# Tuning a minibinder against an archaeal pRiA4b ORF-3 family protein

The target was the plasmid pRiA4b ORF-3 family protein from an ANME-2 cluster archaeon.

Target sequence: MEDEKVYMFKAALKHRKKSWFHIEIMGNQTLGDFDYIMREAFNHDIWDHLSEFFSGRAWKSKGYGEIDPDGGGSGSKKLIYQLALSEGDKLEYVYDFGDDIQHVITLESIAEPENEVEYPRIISRNKTR

Starting minibinder: MREGYSEEVREDIARARSKMSPAQRERFEILLDAAEEAGEPMTIKAVKRIVRRARREVAEAER

Co-folded model of the target and the binder:
Amino acid sequence: MEDEKVYMFKAALKHRKKSWFHIEIMGNQTLGDFDYIMREAFNHDIWDHLSEFFSGRAWKSKGYGEIDPDGGGSGSKKLIYQLALSEGDKLEYVYDFGDDIQHVITLESIAEPENEVEYPRIISRNKTR
Amino acid sequence: MREGYSEEVREDIARARSKMSPAQRERFEILLDAAEEAGEPMTIKAVKRIVRRARREVAEAER
Repeated sequence: MEDEKVYMFKAALKHRKKSWFHIEIMGNQTLGDFDYIMREAFNHDIWDHLSEFFSGRAWKSKGYGEIDPDGGGSGSKKLIYQLALSEGDKLEYVYDFGDDIQHVITLESIAEPENEVEYPRIISRNKTR
Repeated sequence: MREGYSEEVREDIARARSKMSPAQRERFEILLDAAEEAGEPMTIKAVKRIVRRARREVAEAER
């Protein structure tokens, strides 16, 4: 079942792609959960600013709804498997609508979960040397 | 002039304006005025939601 699979994404700052991470998240987890781990990975403020995931290019493609860490926002409850992504598909993510900090997120693989692992998690990052 | 808003909100509005294109700024001002006329509480989050709408509407117009 796709809701019980692990989705591995590569997430990178759109205008500084050397700043990237591999992130794993379960299909039955939410875009709110994804937002949280994105903020942790990129050292964004986890309690401040709004964010949004887009099915393609930021602002131009369908947005899944804003995400507010304090609750509210229509985007936080959508489930990863419900996005119906295939390997190679790309999303874009904006943190802070004022600063418009854009990220590209590529789905690289879908696999079975590992025993006794908590998701979501950051599993690697760019080692610039 | 948004004289009735808190200093924090006025500063956030000024920051938002400085980061927008001319088209986005024009749309932002229209939406901000409409929210004020409707009597909506102007919080930091309200400002950010107005910024989102302005960016979205300009992007749609540019398609």

All structures and effects on binding described here were predicted by computation, not measured.

## The binder's third and first helices

The first candidate changed Val51 to Thr and Arg53 to Glu in the binder's third helix, and Arg63 to Gln at its tail. It ranked worse than the starting design. Neither could be placed reliably on the target, so contacts could not explain the difference, and the starting design remained the current lead.

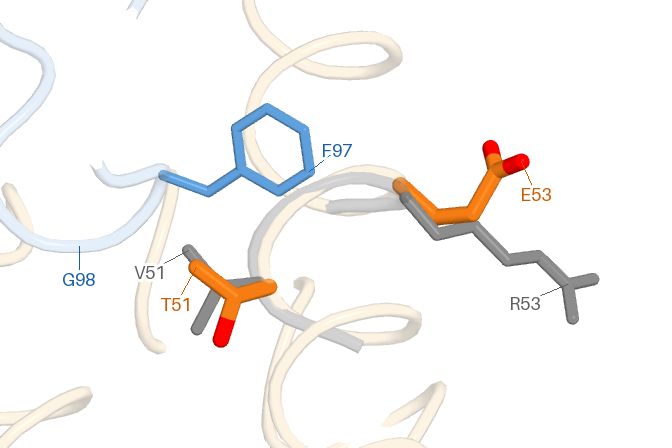
Val51 to Thr and Arg53 to Glu near target Phe97 and Gly98, with old side chains in gray, new ones in orange and target residues in blue. Only one of the repeated predictions is pictured each time, with dashes for its possible hydrogen bonds; a bond that most other predictions lack is treated as absent in the text.

Changing Arg52 to Lys, also in the third helix, was expected to hurt. The replacement kept the positive charge, but with the binding position still uncertain, no particular interaction could be blamed.

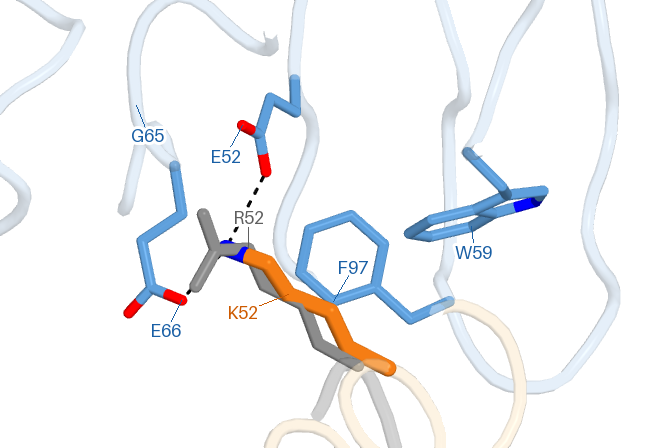
Arg52 to Lys, with target Glu52, Trp59, Glu66 and Phe97.

In the first helix, Lys19 to Met was disfavored by the calculation. A charged side chain became a nonpolar one, again without a dependable complex to interpret.

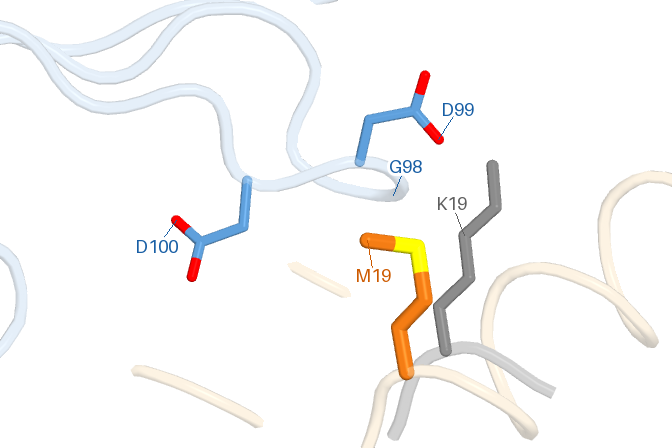
Lys19 to Met beside target Gly98, Asp99 and Asp100.

A candidate with Arg55 to Asp in the third helix was expected to be a weaker binder. This reversed a charge and shortened the side chain, though its place on the target remained unresolved.

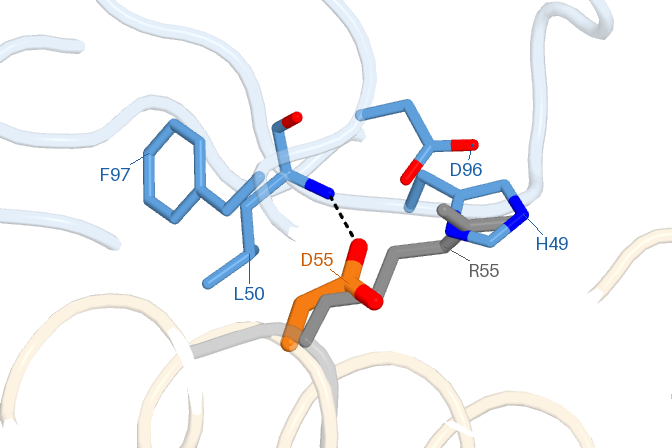
Arg55 to Asp, with the old binder overlaid on the new pose near target His49, Leu50, Asp96 and Phe97.

Asp12 to Glu, in the first helix, ranked better and became the current lead. The replacement lengthened the side chain by one carbon while keeping its charge. The binder now had a defined position on the target, yet Glu12 made no consistent contact there, so the reason for the gain was unclear.

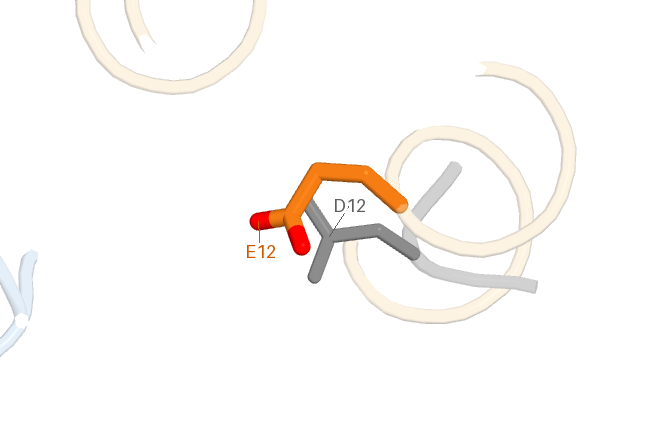
Asp12 to Glu, with no target residue near enough to be drawn.

## The target's acidic loops and aromatic side chains

Lys45 to Ile, in the binder's third helix, was expected to hurt. The lysine had formed salt bridges, close pairings of opposite charges, with target Asp68 and Asp70. Isoleucine only grazed target Leu50 and Asp68, probably too little to repay the lost attraction to this acidic loop.

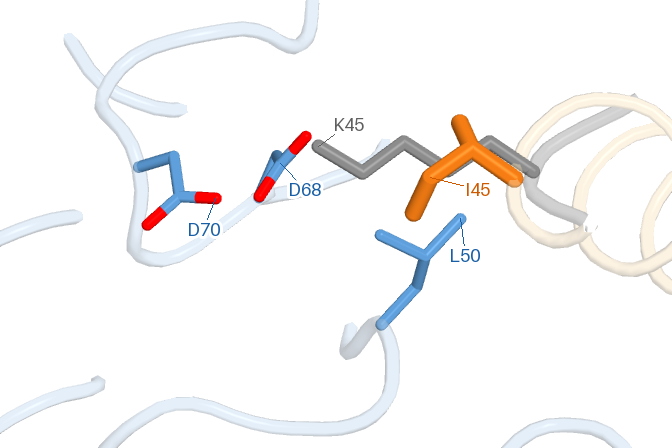
Lys45 to Ile near target Leu50, Asp68 and Asp70.

Further along that helix, Arg52 to Phe ranked far worse. The arginine had paired with target Glu52 while lying against target Trp59 and Phe97, and without it the binder had no reliable placement. Phenylalanine can suit aromatic neighbors but cannot form a salt bridge. Since lysine had also fared worse, the site seemed to prefer arginine's particular combination of charge, reach and a flat tip.

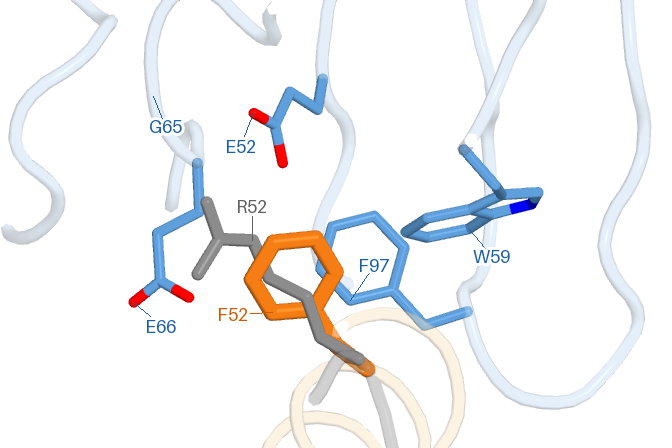
Arg52 to Phe among target Glu52, Trp59, Glu66 and Phe97.

The next candidate combined Lys19 to Leu in the first helix with Arg49 to Ser and Arg56 to Ile in the third, and was expected to be a much weaker binder. In the current lead, Lys19 formed a salt bridge with target Asp99, Arg49 formed one with target Glu66, and Arg56 hydrogen-bonded to the target backbone at Trp59 and Ser61. The complex became uncertain, perhaps from losing so much positive charge at once, but no single replacement could be held responsible.

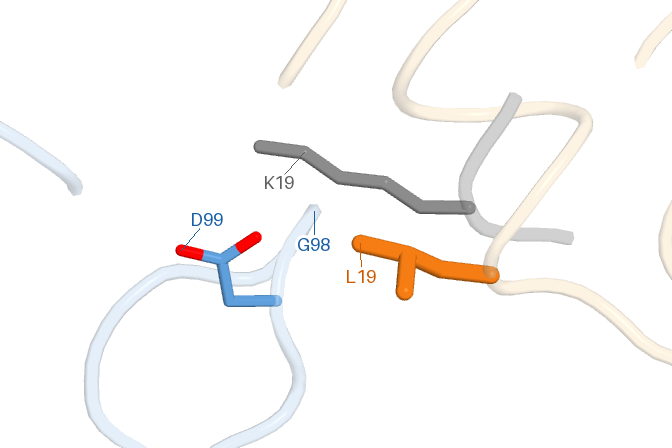
Lys19 to Leu beside target Gly98 and Asp99.

Together, Lys45 to Leu, Arg49 to Tyr and Arg52 to Tyr were strongly disfavored. The original residues made a positive stripe along one face of the third helix, meeting target Asp68, Asp70, Glu66 and Glu52. With uncharged side chains there, the binder found no clear position, suggesting that hydrophobic bulk could not stand in for this set of salt bridges.

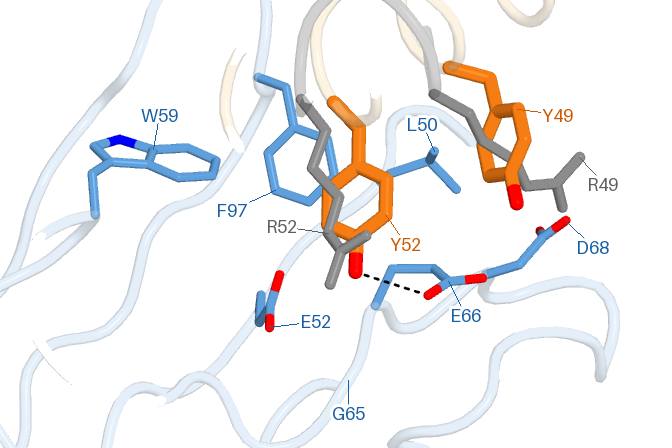
Arg52 to Tyr and Arg49 to Tyr, with target Glu52, Trp59, Glu66, Asp68 and Phe97.

On its own, Val51 to Ala ranked far worse. The binder's valine had rested against target Phe97, and trimming it to a methyl group left the binding position in doubt. This small hydrophobic contact may have helped seat the third helix.

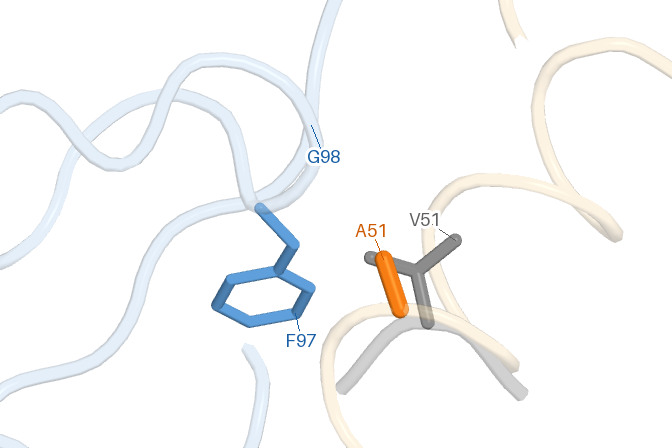
Val51 to Ala next to target Phe97 and Gly98.

## Around target Leu50 and Phe97

Lys48 to Gln, in the third helix, was expected to make a much stronger binder, and it joined Glu12 in the current lead. The lysine had formed a salt bridge with target Asp48 and touched target Leu50. Glutamine nestled among target His49, Leu50, Asp96 and Phe97, hydrogen-bonding to Asp96 and to the backbone of Leu50 and Phe97. An amide can both donate and accept hydrogen bonds, whereas lysine's charged tip only donates, which may explain how glutamine linked these two target loops.

Elsewhere, binder Arg15 gained a salt bridge with target Asp99, and binder Glu12 gained a hydrogen bond to target His49. The gain came even though Glu12 now sat near the like charge of target Asp96 and binder Ala59 lost touch with target Trp59.

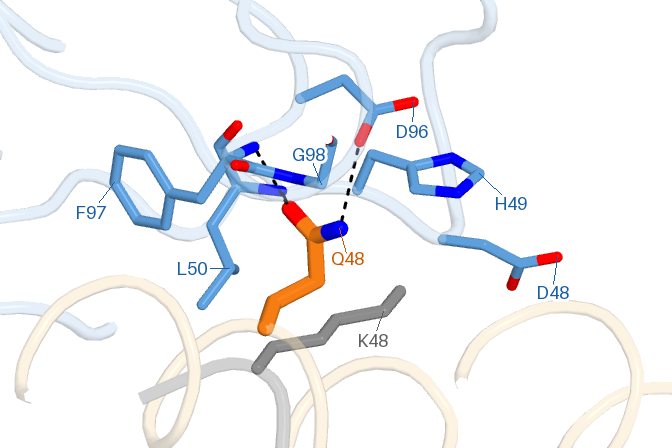
Lys48 to Gln among target Asp48, His49, Leu50, Asp96 and Phe97.

A candidate carrying Arg15 to Tyr, Ile44 to Asp and Arg52 to Ile ranked far worse. From the first helix, Arg15 had paired with target Asp96 and Asp99. From the third, Ile44 had leaned on target Asp48 and His49, and Arg52 had bridged target Glu52 and Glu66. No trustworthy complex emerged, plausibly because the replacements removed positive charges and added a negative one opposite an acidic surface.

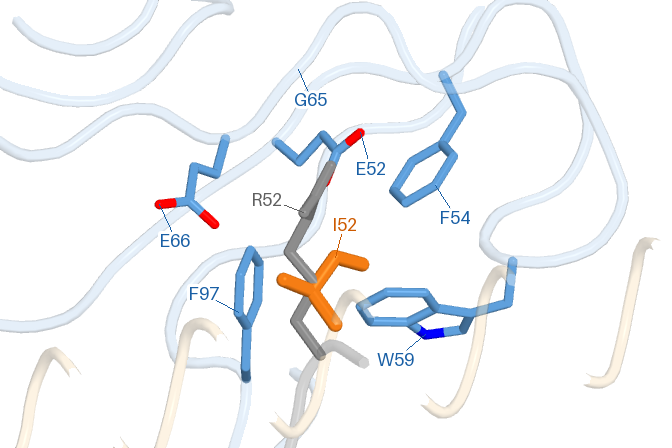
Arg52 to Ile, with target Glu52, Phe54, Trp59, Glu66 and Phe97.

Ala23 to Pro, in the second helix, left the ranking essentially unchanged and was not kept. Neither residue had a lasting contact with the target, consistent with a position outside the interface. Binder Ala59 regained its contact with target Trp59, while binder Arg15 lost its salt bridge to target Asp99.

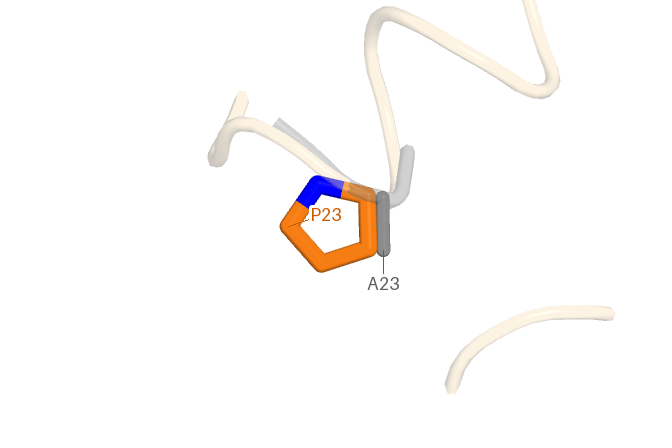
Ala23 to Pro, with no target residue close enough to show.

Combining Gln48 to Arg, Val51 to Thr and Arg63 to Gln was expected to hurt. Arg48 formed a salt bridge with target Asp48 and a hydrogen bond with target His49, but gave up glutamine's hydrogen bonds to target Leu50, Asp96 and Phe97. Thr51 still touched target Phe97, and Gln63 still bonded to the backbone of target Lys60. Other binder contacts grew around target Trp59 and thinned at Glu12 and Ile44. The change at binder position 48 was a plausible cause, though it was not tested alone.

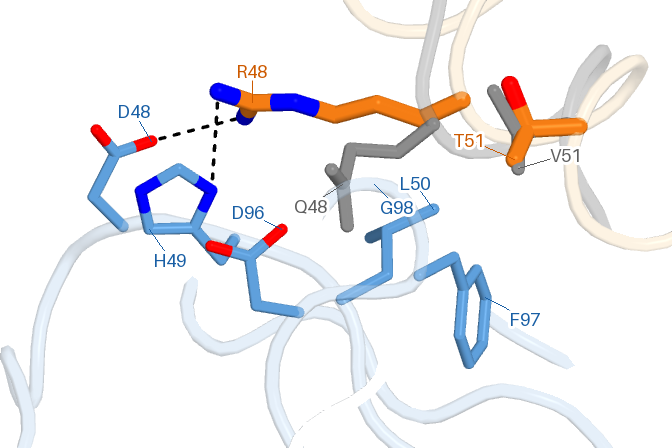
Gln48 to Arg and Val51 to Thr near target Asp48, His49, Leu50, Asp96 and Phe97.

## Around target Glu52 and Trp59

The calculation strongly disfavored changing binder Arg52 to Glu. The new side chain still lay against target Trp59 and Phe97, but it lost the salt bridges to target Glu52 and Glu66 and put a negative charge beside the former. Binder Arg56 also lost contact with target Trp59. Turning attraction into repulsion probably added to the cost of removing the arginine.

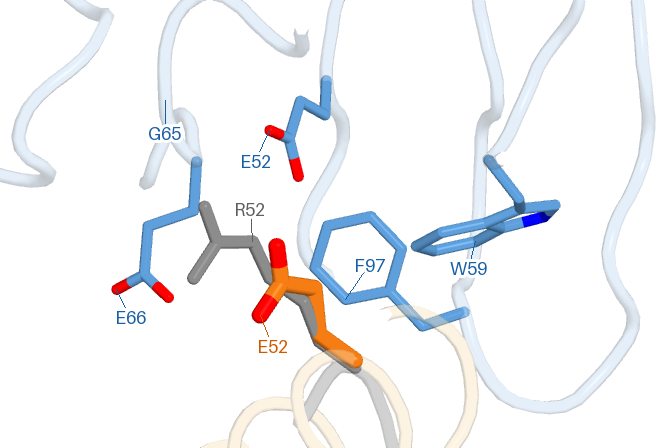
Binder Arg52 to Glu beside target Glu52, Trp59, Glu66 and Phe97.

With Gln48 to His, Arg52 to Leu and Arg63 to Val, the next candidate was expected to be a much weaker binder. It removed the side chains behind the glutamine's hydrogen-bond network, the salt bridges to target Glu52 and Glu66, and the tail's bond to target Lys60. The resulting complex was too uncertain to show what the new residues did.

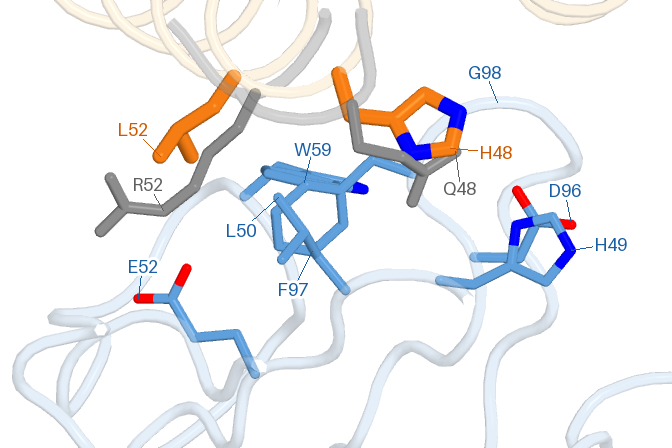
Gln48 to His and Arg52 to Leu, with target His49, Leu50, Glu52, Trp59, Asp96 and Phe97.

Arg17 to Met, Arg56 to Leu and Arg63 to Gln together ranked better, and all three entered the current lead. Position 17, in the binder's first helix, had no regular target partner before or after. Leu56 lay against target Trp59 as the arginine had, and Gln63 kept the hydrogen bond to the backbone of target Lys60. Binder Arg15 settled against target Asp99, while binder Arg52 lost its salt bridge to target Glu66. Leucine may suit the tryptophan's nonpolar ring, but the contacts did not clearly explain the gain or single out one replacement.

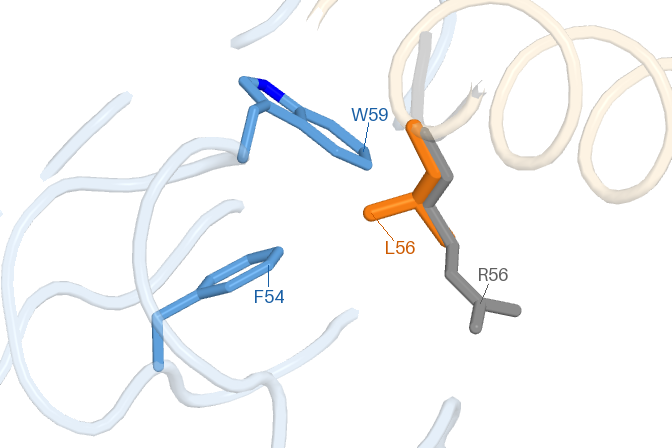
Arg56 to Leu near target Phe54 and Trp59.

A candidate with Glu12 to Asn, Gln48 to Val and Arg52 to His ranked far worse. Asn12 lost the hydrogen bond to target His49. Val48 still touched target Leu50 and Phe97, but its side chain could not hydrogen-bond. His52 stayed against the target's aromatic rings and offered target Glu52 a hydrogen bond in place of a salt bridge. Binder Arg15 also let go of target Asp99, and binder Lys45 of the backbone of target Trp47. Filling these sites was apparently not enough without their polar interactions.

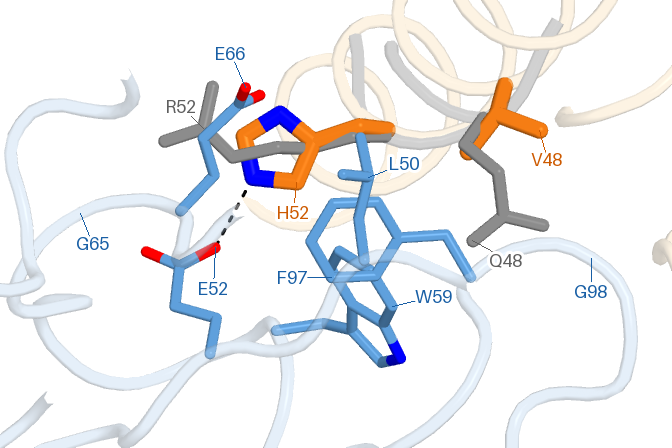
Gln48 to Val and Arg52 to His among target Leu50, Glu52, Trp59, Glu66 and Phe97.

Arg55 to Tyr, in the third helix, was expected to hurt. Both side chains rested against target Trp59 and Asp100, but only arginine formed a salt bridge with Asp100 and hydrogen bonds to the target backbone at Phe97 and Gly98. Losing those polar links was the likely cost.

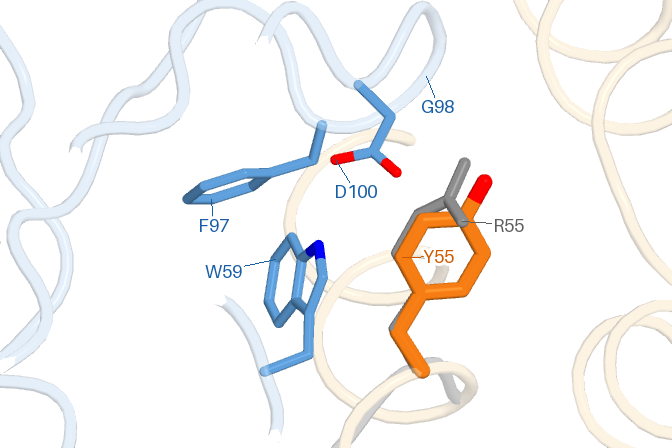
Arg55 to Tyr beside target Trp59, Phe97, Gly98 and Asp100.

## The interface as a whole

The best design carried Asp12 to Glu, Arg17 to Met, Lys48 to Gln, Arg56 to Leu and Arg63 to Gln. It ranked far better than the starting design, and its interface was predicted with confidence.

Final minibinder: MREGYSEEVREEIARAMSKMSPAQRERFEILLDAAEEAGEPMTIKAVQRIVRRARLEVAEAEQ

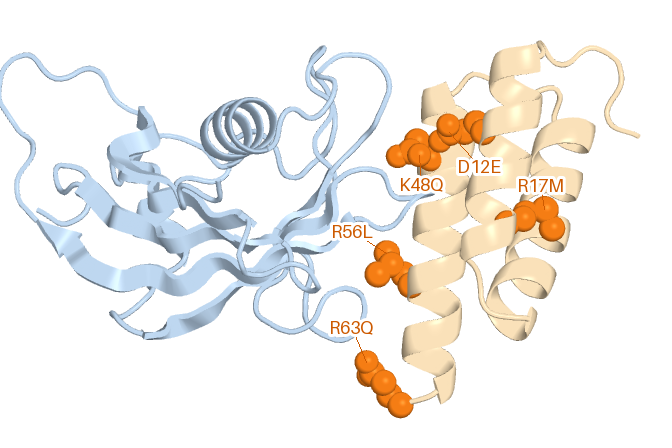
The final complex, with the target in pale blue, the binder in pale orange and side chains that differ from the start as orange spheres.

The predictions favored a binder whose third helix met the target's acidic residues with long, positive side chains: Lys45 for target Asp68 and Asp70, Arg49 for target Glu66 and Asp68, Arg52 for target Glu52, and Arg55 for target Asp100. Single replacements supported this at positions 45, 52 and 55, while Arg49 was only changed in combinations. At binder position 48 the preference was for neutral glutamine, which hydrogen-bonded to the backbone of two target loops.

Nonpolar binder residues covered the target's aromatic rings, with Val51 on Phe97, and Leu56 and Ala59 on Trp59. From the first helix, Glu12, Arg15 and Ala16 reached target His49, Asp99 and Gly98 respectively, and at the tail Gln63 bonded to the backbone of target Lys60.

The calculations argued against swapping the salt-bridging residues for hydrophobic or acidic ones, shrinking Val51 to alanine, or replacing Arg52 with anything tried, even lysine. Above all, they favored glutamine at 48, valine at 51 and arginine at 52, flanked by positive charges matched to the target's acidic loops.